Interviewer: This site on a secreted Streptomyces protein mixes nonpolar loop residues, exposed backbone and charged side chains. How does a binder cover the greasy parts without stranding polar groups away from water?

The target is: MRTARRTAFGLAAGATLCASALALAPAAHAGTDNYIKVTNKAGIVATTCYQWQGVPSDKDYCHEGYAVDQSRTAYFPAGATSAVVNVKLSKWDKDRDSAAVTDTSKNHCFEIRGLLGSEKLVETGC

The starting 78-residue minibinder is: RERLKALEFRRDGELDYVLALLFDGDRVLYSAQVLADEPDNIQFFVVDGGRARQFNPDNAEHRRVKRELAALIRERLR

A model of the two together, with the target as the first chain:
Amino acid sequence: MRTARRTAFGLAAGATLCASALALAPAAHAGTDNYIKVTNKAGIVATTCYQWQGVPSDKDYCHEGYAVDQSRTAYFPAGATSAVVNVKLSKWDKDRDSAAVTDTSKNHCFEIRGLLGSEKLVETGC
Amino acid sequence: RERLKALEFRRDGELDYVLALLFDGDRVLYSAQVLADEPDNIQFFVVDGGRARQFNPDNAEHRRVKRELAALIRERLR
């Protein structure tokens, strides 16, 4: 239900706004339904680690050891406001590349590309 | 035309891993790698435009390249 049918952008005083914005704001729960999916297309066995902002750091975790052509999906924790995704060879390795995700209300997909030592995290479409 | 190259990567003076590459011109076509802690686990990739995929065991060129890259890696592990 759109009480403030000012559903265009510029939503302060009476601007019209996107009609579906509030309905999608199950945003208080920007968590379990939206995700970061990473597919390994690099010549490595990959680890990806997720640092979540807006929630305690004990929610941070890694998907360890996945081969070329394998994928891993990380769902945003409830309350997360953004994330950093890091590519590594293991969770104790240095970050080989990183990407920031600042919109937790939608799905994000990445590929890991490159060779051992020149890995790059590239955002793609889902 | 094809050129083989091996790179040794070290951490604190100790061998960490070896990367072996086969080039055609400036393009890497194939790679192999091994971690020093897992010397019997050499992994091989076809490389195209920065994307990797697994070798096809039914491909004769892949079988030849696997032998060549593995030999180069084993030489560097000695």
């Amino acid at each position: 239900m759109r009480t403030a049918r000012r559903t265009a952008f510029g939503l302060a005083a009476g601007a019209t706004l996107c009609a579906s914005a509030l309905a999608l704001a199950p945003a208080a729960h920007a968590g379990t339904d939206n995700y970061i999916k990473v597919t390994n297309k690099a010549g490595i066995v990959a680890t990806t680690c997720y640092q979540w902002q807006g929630v305690p750091s004990d929610k941070d975790y890694c998907h360890e050891g996945y081969a070329v052509d394998q994928s891993r999906t990380a769902y945003f924790p409830a309350g997360a406001t953004s994330a950093v995704v890091n590519v590594k060879l293991s969770k104790w390795d240095k970050d080989r590349d990183s990407a920031a995700v600042t919109d937790t209300s939608k799905n994000h997909c990445f590929e890991i590309r490159g060779l051992l030592g020149s890995e790059k995290l590239v955002e793609t479409g889902c | 035309r094809e050129r083989l190259k091996a790179l040794e990567f070290r951490r604190d003076g100790e061998l960490d891993y070896v990367l072996a590459l086969l080039f055609d011109g400036d393009r890497v076509l194939y790679s192999a790698q091994v971690l020093a802690d897992e010397p019997d686990n050499i992994q091989f990739f076809v490389v195209d435009g920065g994307r990797a995929r697994q070798f096809n065991p039914d491909n004769a060129e892949h079988r030849r390249v696997k032998r060549e890259l593995a030999a180069l890696i084993r030489e560097r592990l000695r």

Designer: Initially, the binder's strands lay Y17, Q33, F45 and V47 against target loops, while its G50 and A52 make backbone hydrogen bonds. Every structure and outcome here is a computed prediction, unverified by experiment.

Interviewer: What happens to affinity when F45H enters the binder?

Designer: Predicted affinity falls sharply. F45 rests against target G43 and V68, and with histidine no reliable bound arrangement emerges. A smaller, more polar ring probably suits that patch poorly.

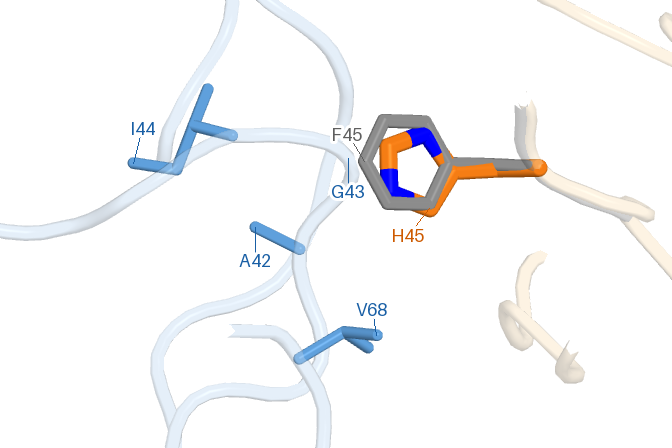
F45H overlaid on the earlier design's pose, with the old side chain gray, the new orange, and target A42, G43, I44 and V68 blue. Throughout, dashed lines are the polar contacts of just the one model drawn; the text follows the consensus of the predictions, so the two can differ.

Interviewer: What's the likely effect of A52L?

Designer: Likely a large loss in binding. On strand 5, A52 touches target A42 and pairs backbones with target K41. The leucine variant has no dependable placement, perhaps because its bulk obstructs that close approach.

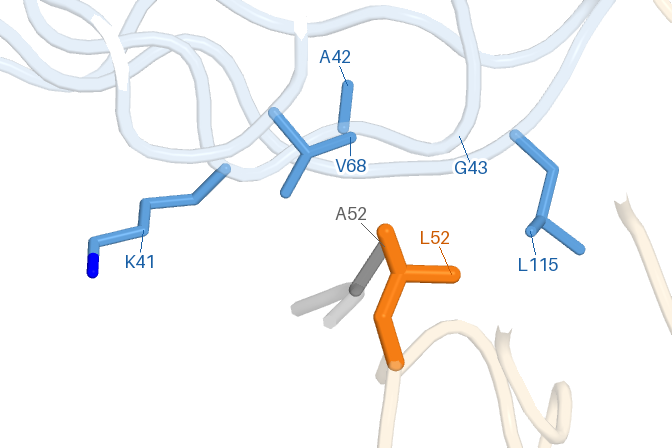
A52L beside target K41, A42, G43 and V68.

Interviewer: What does Q54E do to affinity?

Designer: Reduces it greatly, by prediction. Binder loop residue Q54 lies against target V68, while glutamate leaves the docking uncertain. The shapes are similar, so a charge beside that nonpolar residue may be the trouble.

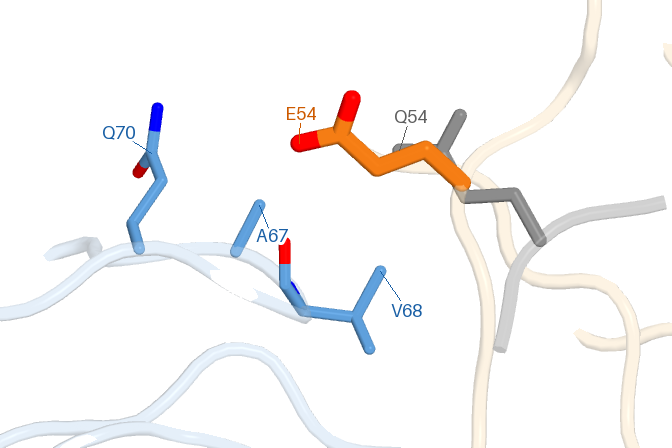
Q54E near target A67, V68 and Q70.

Interviewer: What happens with G50D?

Designer: Predicted affinity rises, making this the running best. This loop position keeps its backbone bond to target G114, and aspartate adds packing and a salt bridge with target R113. Reaching that positive side chain plausibly helps.

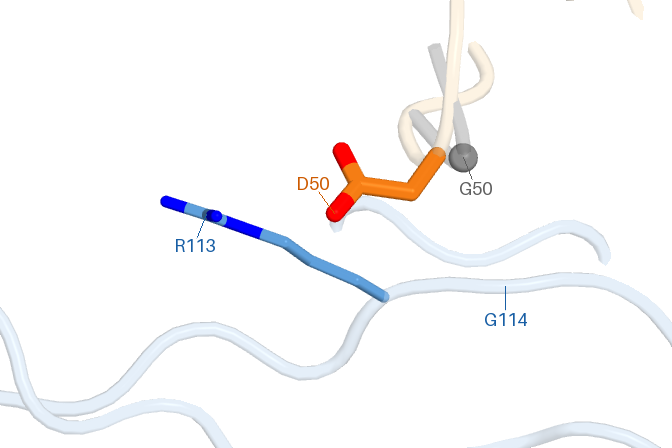
G50D with target R113 and G114.

Interviewer: What's the likely effect of Q54R?

Designer: Likely a large loss. Packing against target V68 gives way to a hydrogen bond with its backbone. Binder Y17 gains contacts with target L89 and R96, but binder D50 loses its salt bridge. Both charges fare badly at 54, suggesting that neutral glutamine fits better.

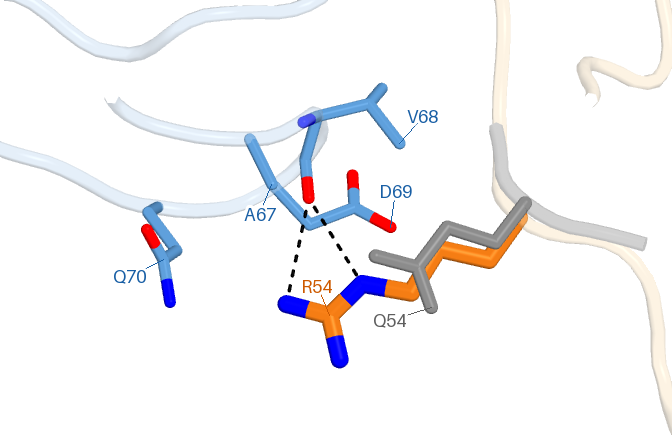
Q54R near target A67, V68, D69 and Q70.

Interviewer: What does Q33Y/R51V/A52V do to affinity?

Designer: Raises it greatly in the model, and all three carry forward. On strand 3, Y33 keeps contact with target L116, adds I44, and hydrogen-bonds to the target backbone at V45 instead of G43. Binder V51 gives up a salt bridge with target E111 but removes a positive charge beside target R113. Binder V52 additionally reaches target G43 and V68. This round alone cannot divide the credit.

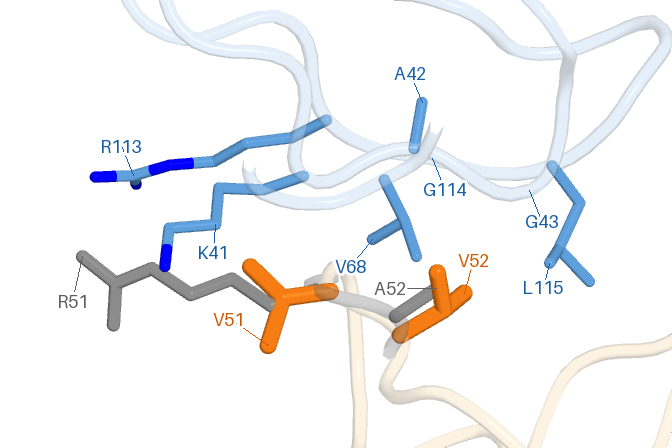
A52V and R51V among target K41, A42, G43, V68 and R113.

Interviewer: What happens when V52A is introduced?

Designer: Computed affinity rises, giving a new running best. Alanine keeps the backbone bond to target K41 and contact with A42, while giving up G43 and V68. Target R113 also loses its salt bridge to binder D50 and its contact with V51. Those losses don't explain a gain, though a smaller residue may let the backbones pair more comfortably. The previous advance therefore probably comes from Q33Y, R51V or both.

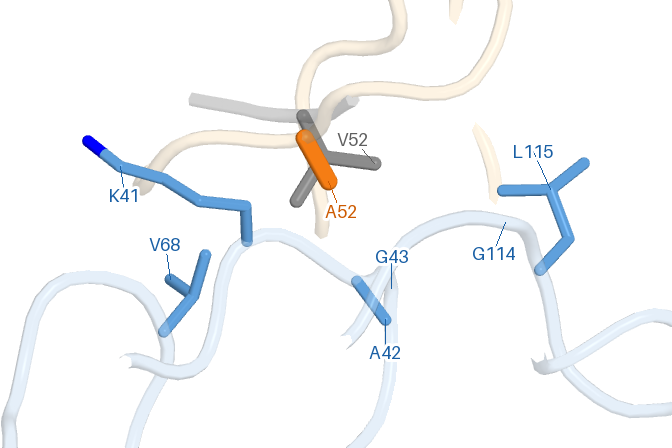
V52A beside target K41, A42, G43 and V68.

Interviewer: What's the likely effect of A52D?

Designer: Likely a loss, so alanine stays. Aspartate adds packing and a hydrogen bond to the backbone of target G43, binder D50 regains its salt bridge, and binder Q54 bonds to target V68's backbone. Stripping water from a carboxylate may cost more than these contacts repay.

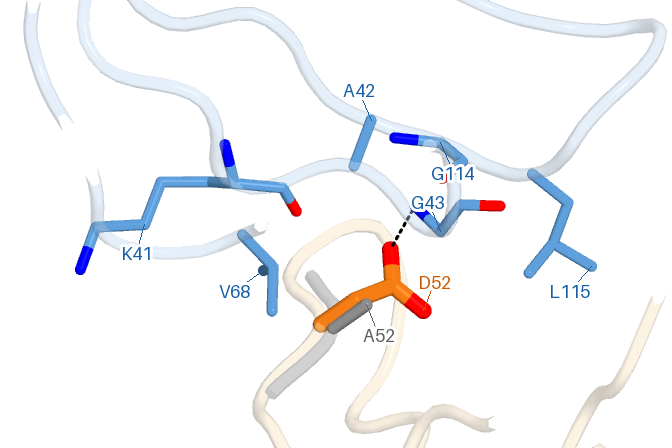
A52D with target K41, A42 and G43.

Interviewer: What does L35D/D50G/Q54R do to affinity?

Designer: Reduces it steeply, by prediction, leaving no trustworthy complex. Beforehand, binder L35 only grazes target L89, while D50 and Q54 lean on target R113 and V68. Earlier rounds cast suspicion on D50G and Q54R, but this one doesn't separate the mutations.

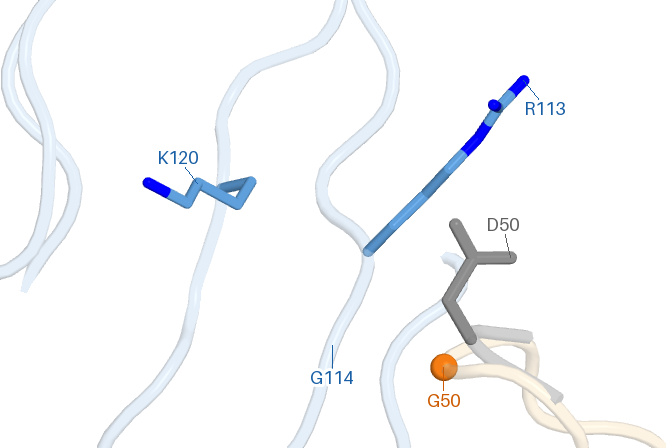
D50G near target R113, G114 and K120.

Interviewer: What happens with Y33L?

Designer: Predicted affinity falls a long way. Tyrosine covers target I44 and L116 and bonds to the V45 backbone, whereas leucine merely brushes G43 and L116. New hydrogen bonds from binder Q54 to target V68 and D69 don't compensate. Being hydrophobic is apparently not enough here.

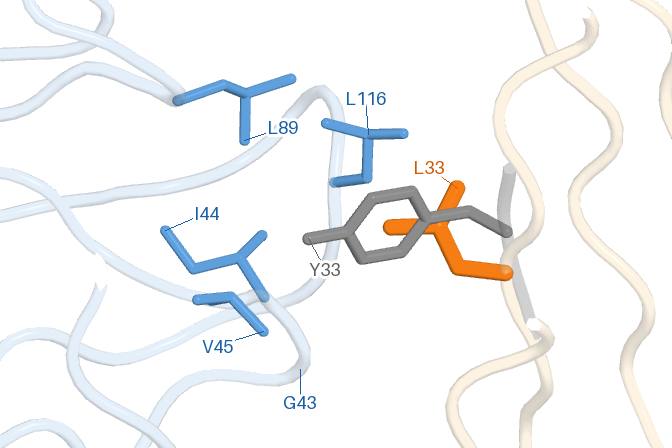
Y33L among target G43, I44, V45 and L116.

Interviewer: What's the likely effect of F45Y/D50E/A52S?

Designer: Likely no real change, so the running best stands. Binder Y45 preserves the ring's packing and adds hydrogen bonds to the target backbone at I44 and V45. Binder E50 keeps aspartate's contacts, and S52 trades packing against target A42 for a bond to the G43 backbone. The new bonds may only replace ones to water, or opposing effects may cancel.

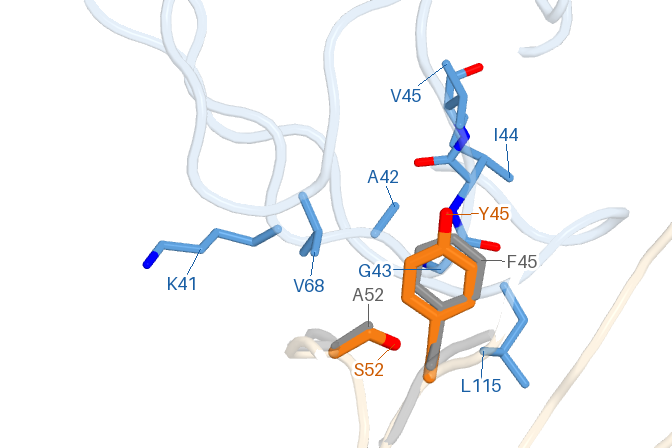
F45Y and A52S with target K41, A42, G43, I44, V45 and V68.

Interviewer: What does Q43Y do to affinity?

Designer: Leaves it about where it is, in the model. Either side chain on strand 4 rests against target V45. The ring finds no additional partner, and glutamine stays.

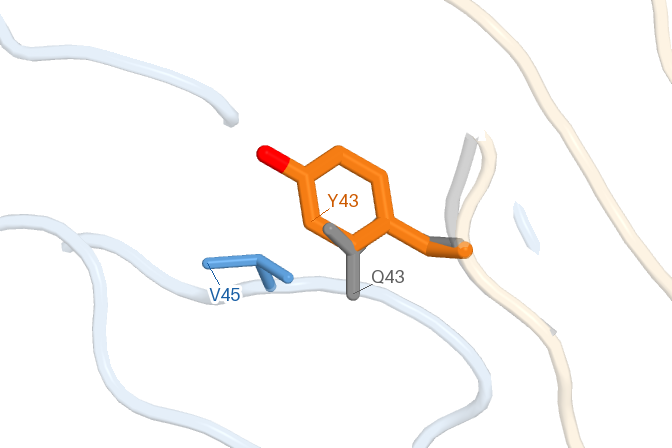
Q43Y beside target V45.

Interviewer: What happens when Y17I/Q43E/A52G goes in?

Designer: Predicted affinity holds steady, and the set isn't kept. Binder I17 and E43 still meet target L116 and V45, respectively. Glycine keeps the backbone bond but loses target A42, and binder Q54 leaves target V68. Meanwhile binder F9 and V28 reach target L116 and L115, possibly offsetting those losses.

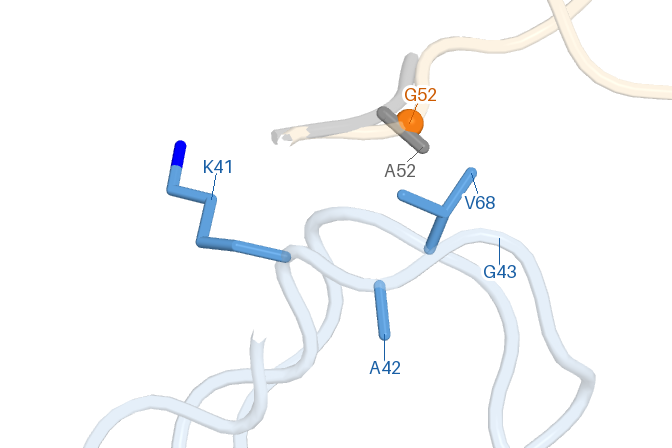
A52G near target K41, A42, G43 and V68.

Interviewer: What's the likely effect of V51L?

Designer: Likely little difference, so valine remains. Packing shifts from target K41 to R113. Both have long carbon stems that a nonpolar residue can lean on, so the exchange may be even.

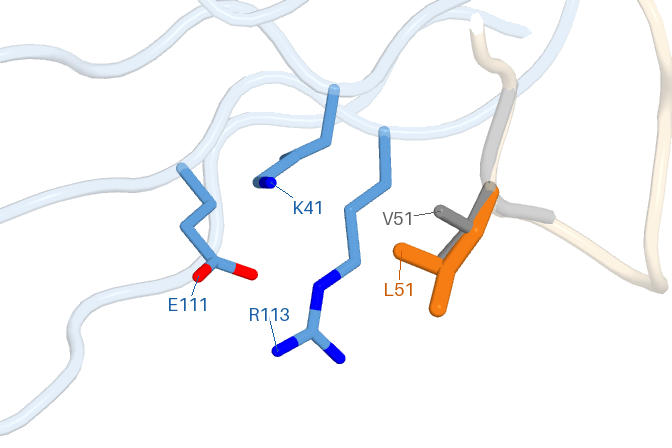
V51L with target K41, E111 and R113.

Interviewer: What does Y33K do to affinity?

Designer: Reduces it heavily, by prediction. Lysine still touches target L116 but loses the I44 packing and the V45 hydrogen bond. As with leucine, this suggests that the site favors a broad ring tipped with a hydroxyl.

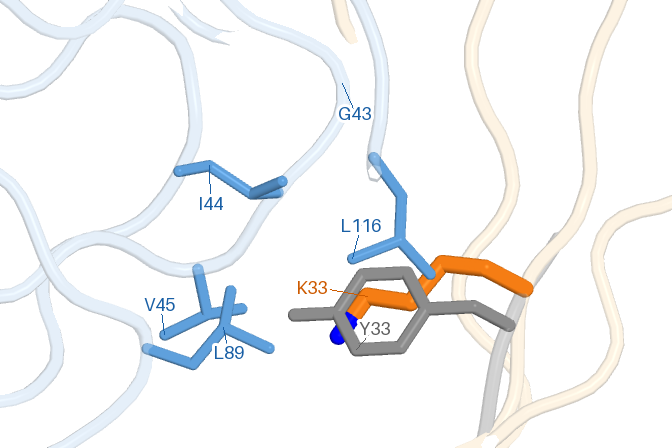
Y33K among target I44, V45 and L116.

Interviewer: What happens with L35D alone?

Designer: Modelled affinity holds steady, and leucine stays. Its glancing touch on target L89 disappears, while binder F9 reaches target L116 and G117, and binder Y17 reaches L89. Position 35 looks peripheral, which further implicates the other two mutations in L35D/D50G/Q54R.

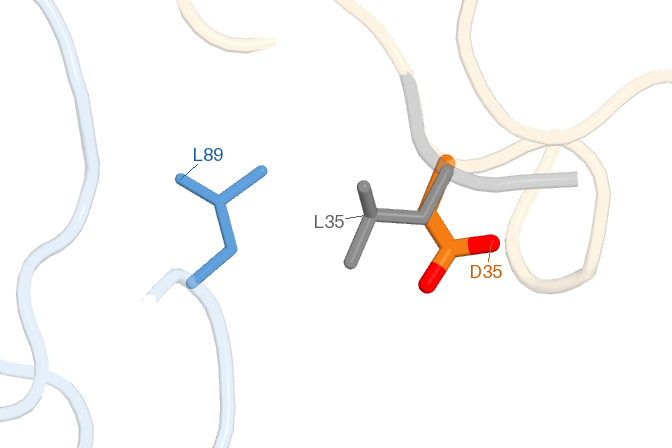
L35D near target L89.

Interviewer: Which design is best overall?

Designer: The one carrying Q33Y/G50D/R51V, with alanine restored at 52. It is predicted to bind far better than the start, through a confidently modelled interface.

Its sequence is: RERLKALEFRRDGELDYVLALLFDGDRVLYSAYVLADEPDNIQFFVVDGDVARQFNPDNAEHRRVKRELAALIRERLR

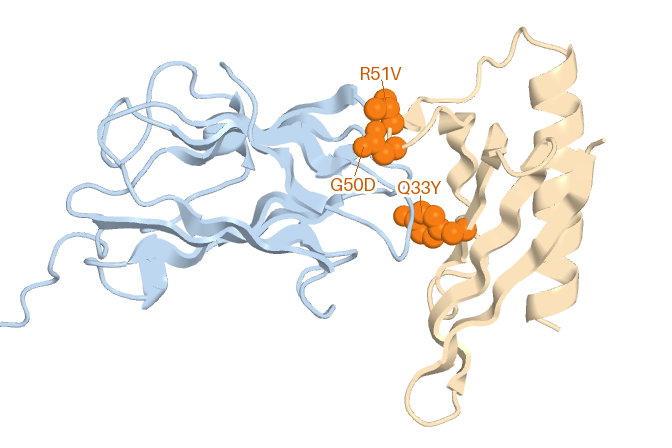
The final complex, with the target pale blue, the binder pale orange, and side chains that differ from the start as orange spheres.

Interviewer: So what does this target want from a binder?

Designer: The predictions favor two aromatic anchors: tyrosine at 33, covering target I44 and L116 while bonding to the V45 backbone, and phenylalanine at 45, over target G43, I44 and V68. Tyrosine at 45 is tolerated in combination. Around them, binder Y17, Q43 and V47 meet target L116, V45 and L115, respectively.

Where the backbones pair, they favor an acidic residue at 50 beside target R113, valine or leucine at 51, and something small and uncharged at 52, with alanine best supported. Glutamine suits 54, against target V68.

They disfavor leucine or lysine at 33, histidine at 45, bulk or negative charge at 52, and either charge at 54. Extra contacts alone don't ensure better predicted binding, and fit appears to matter more.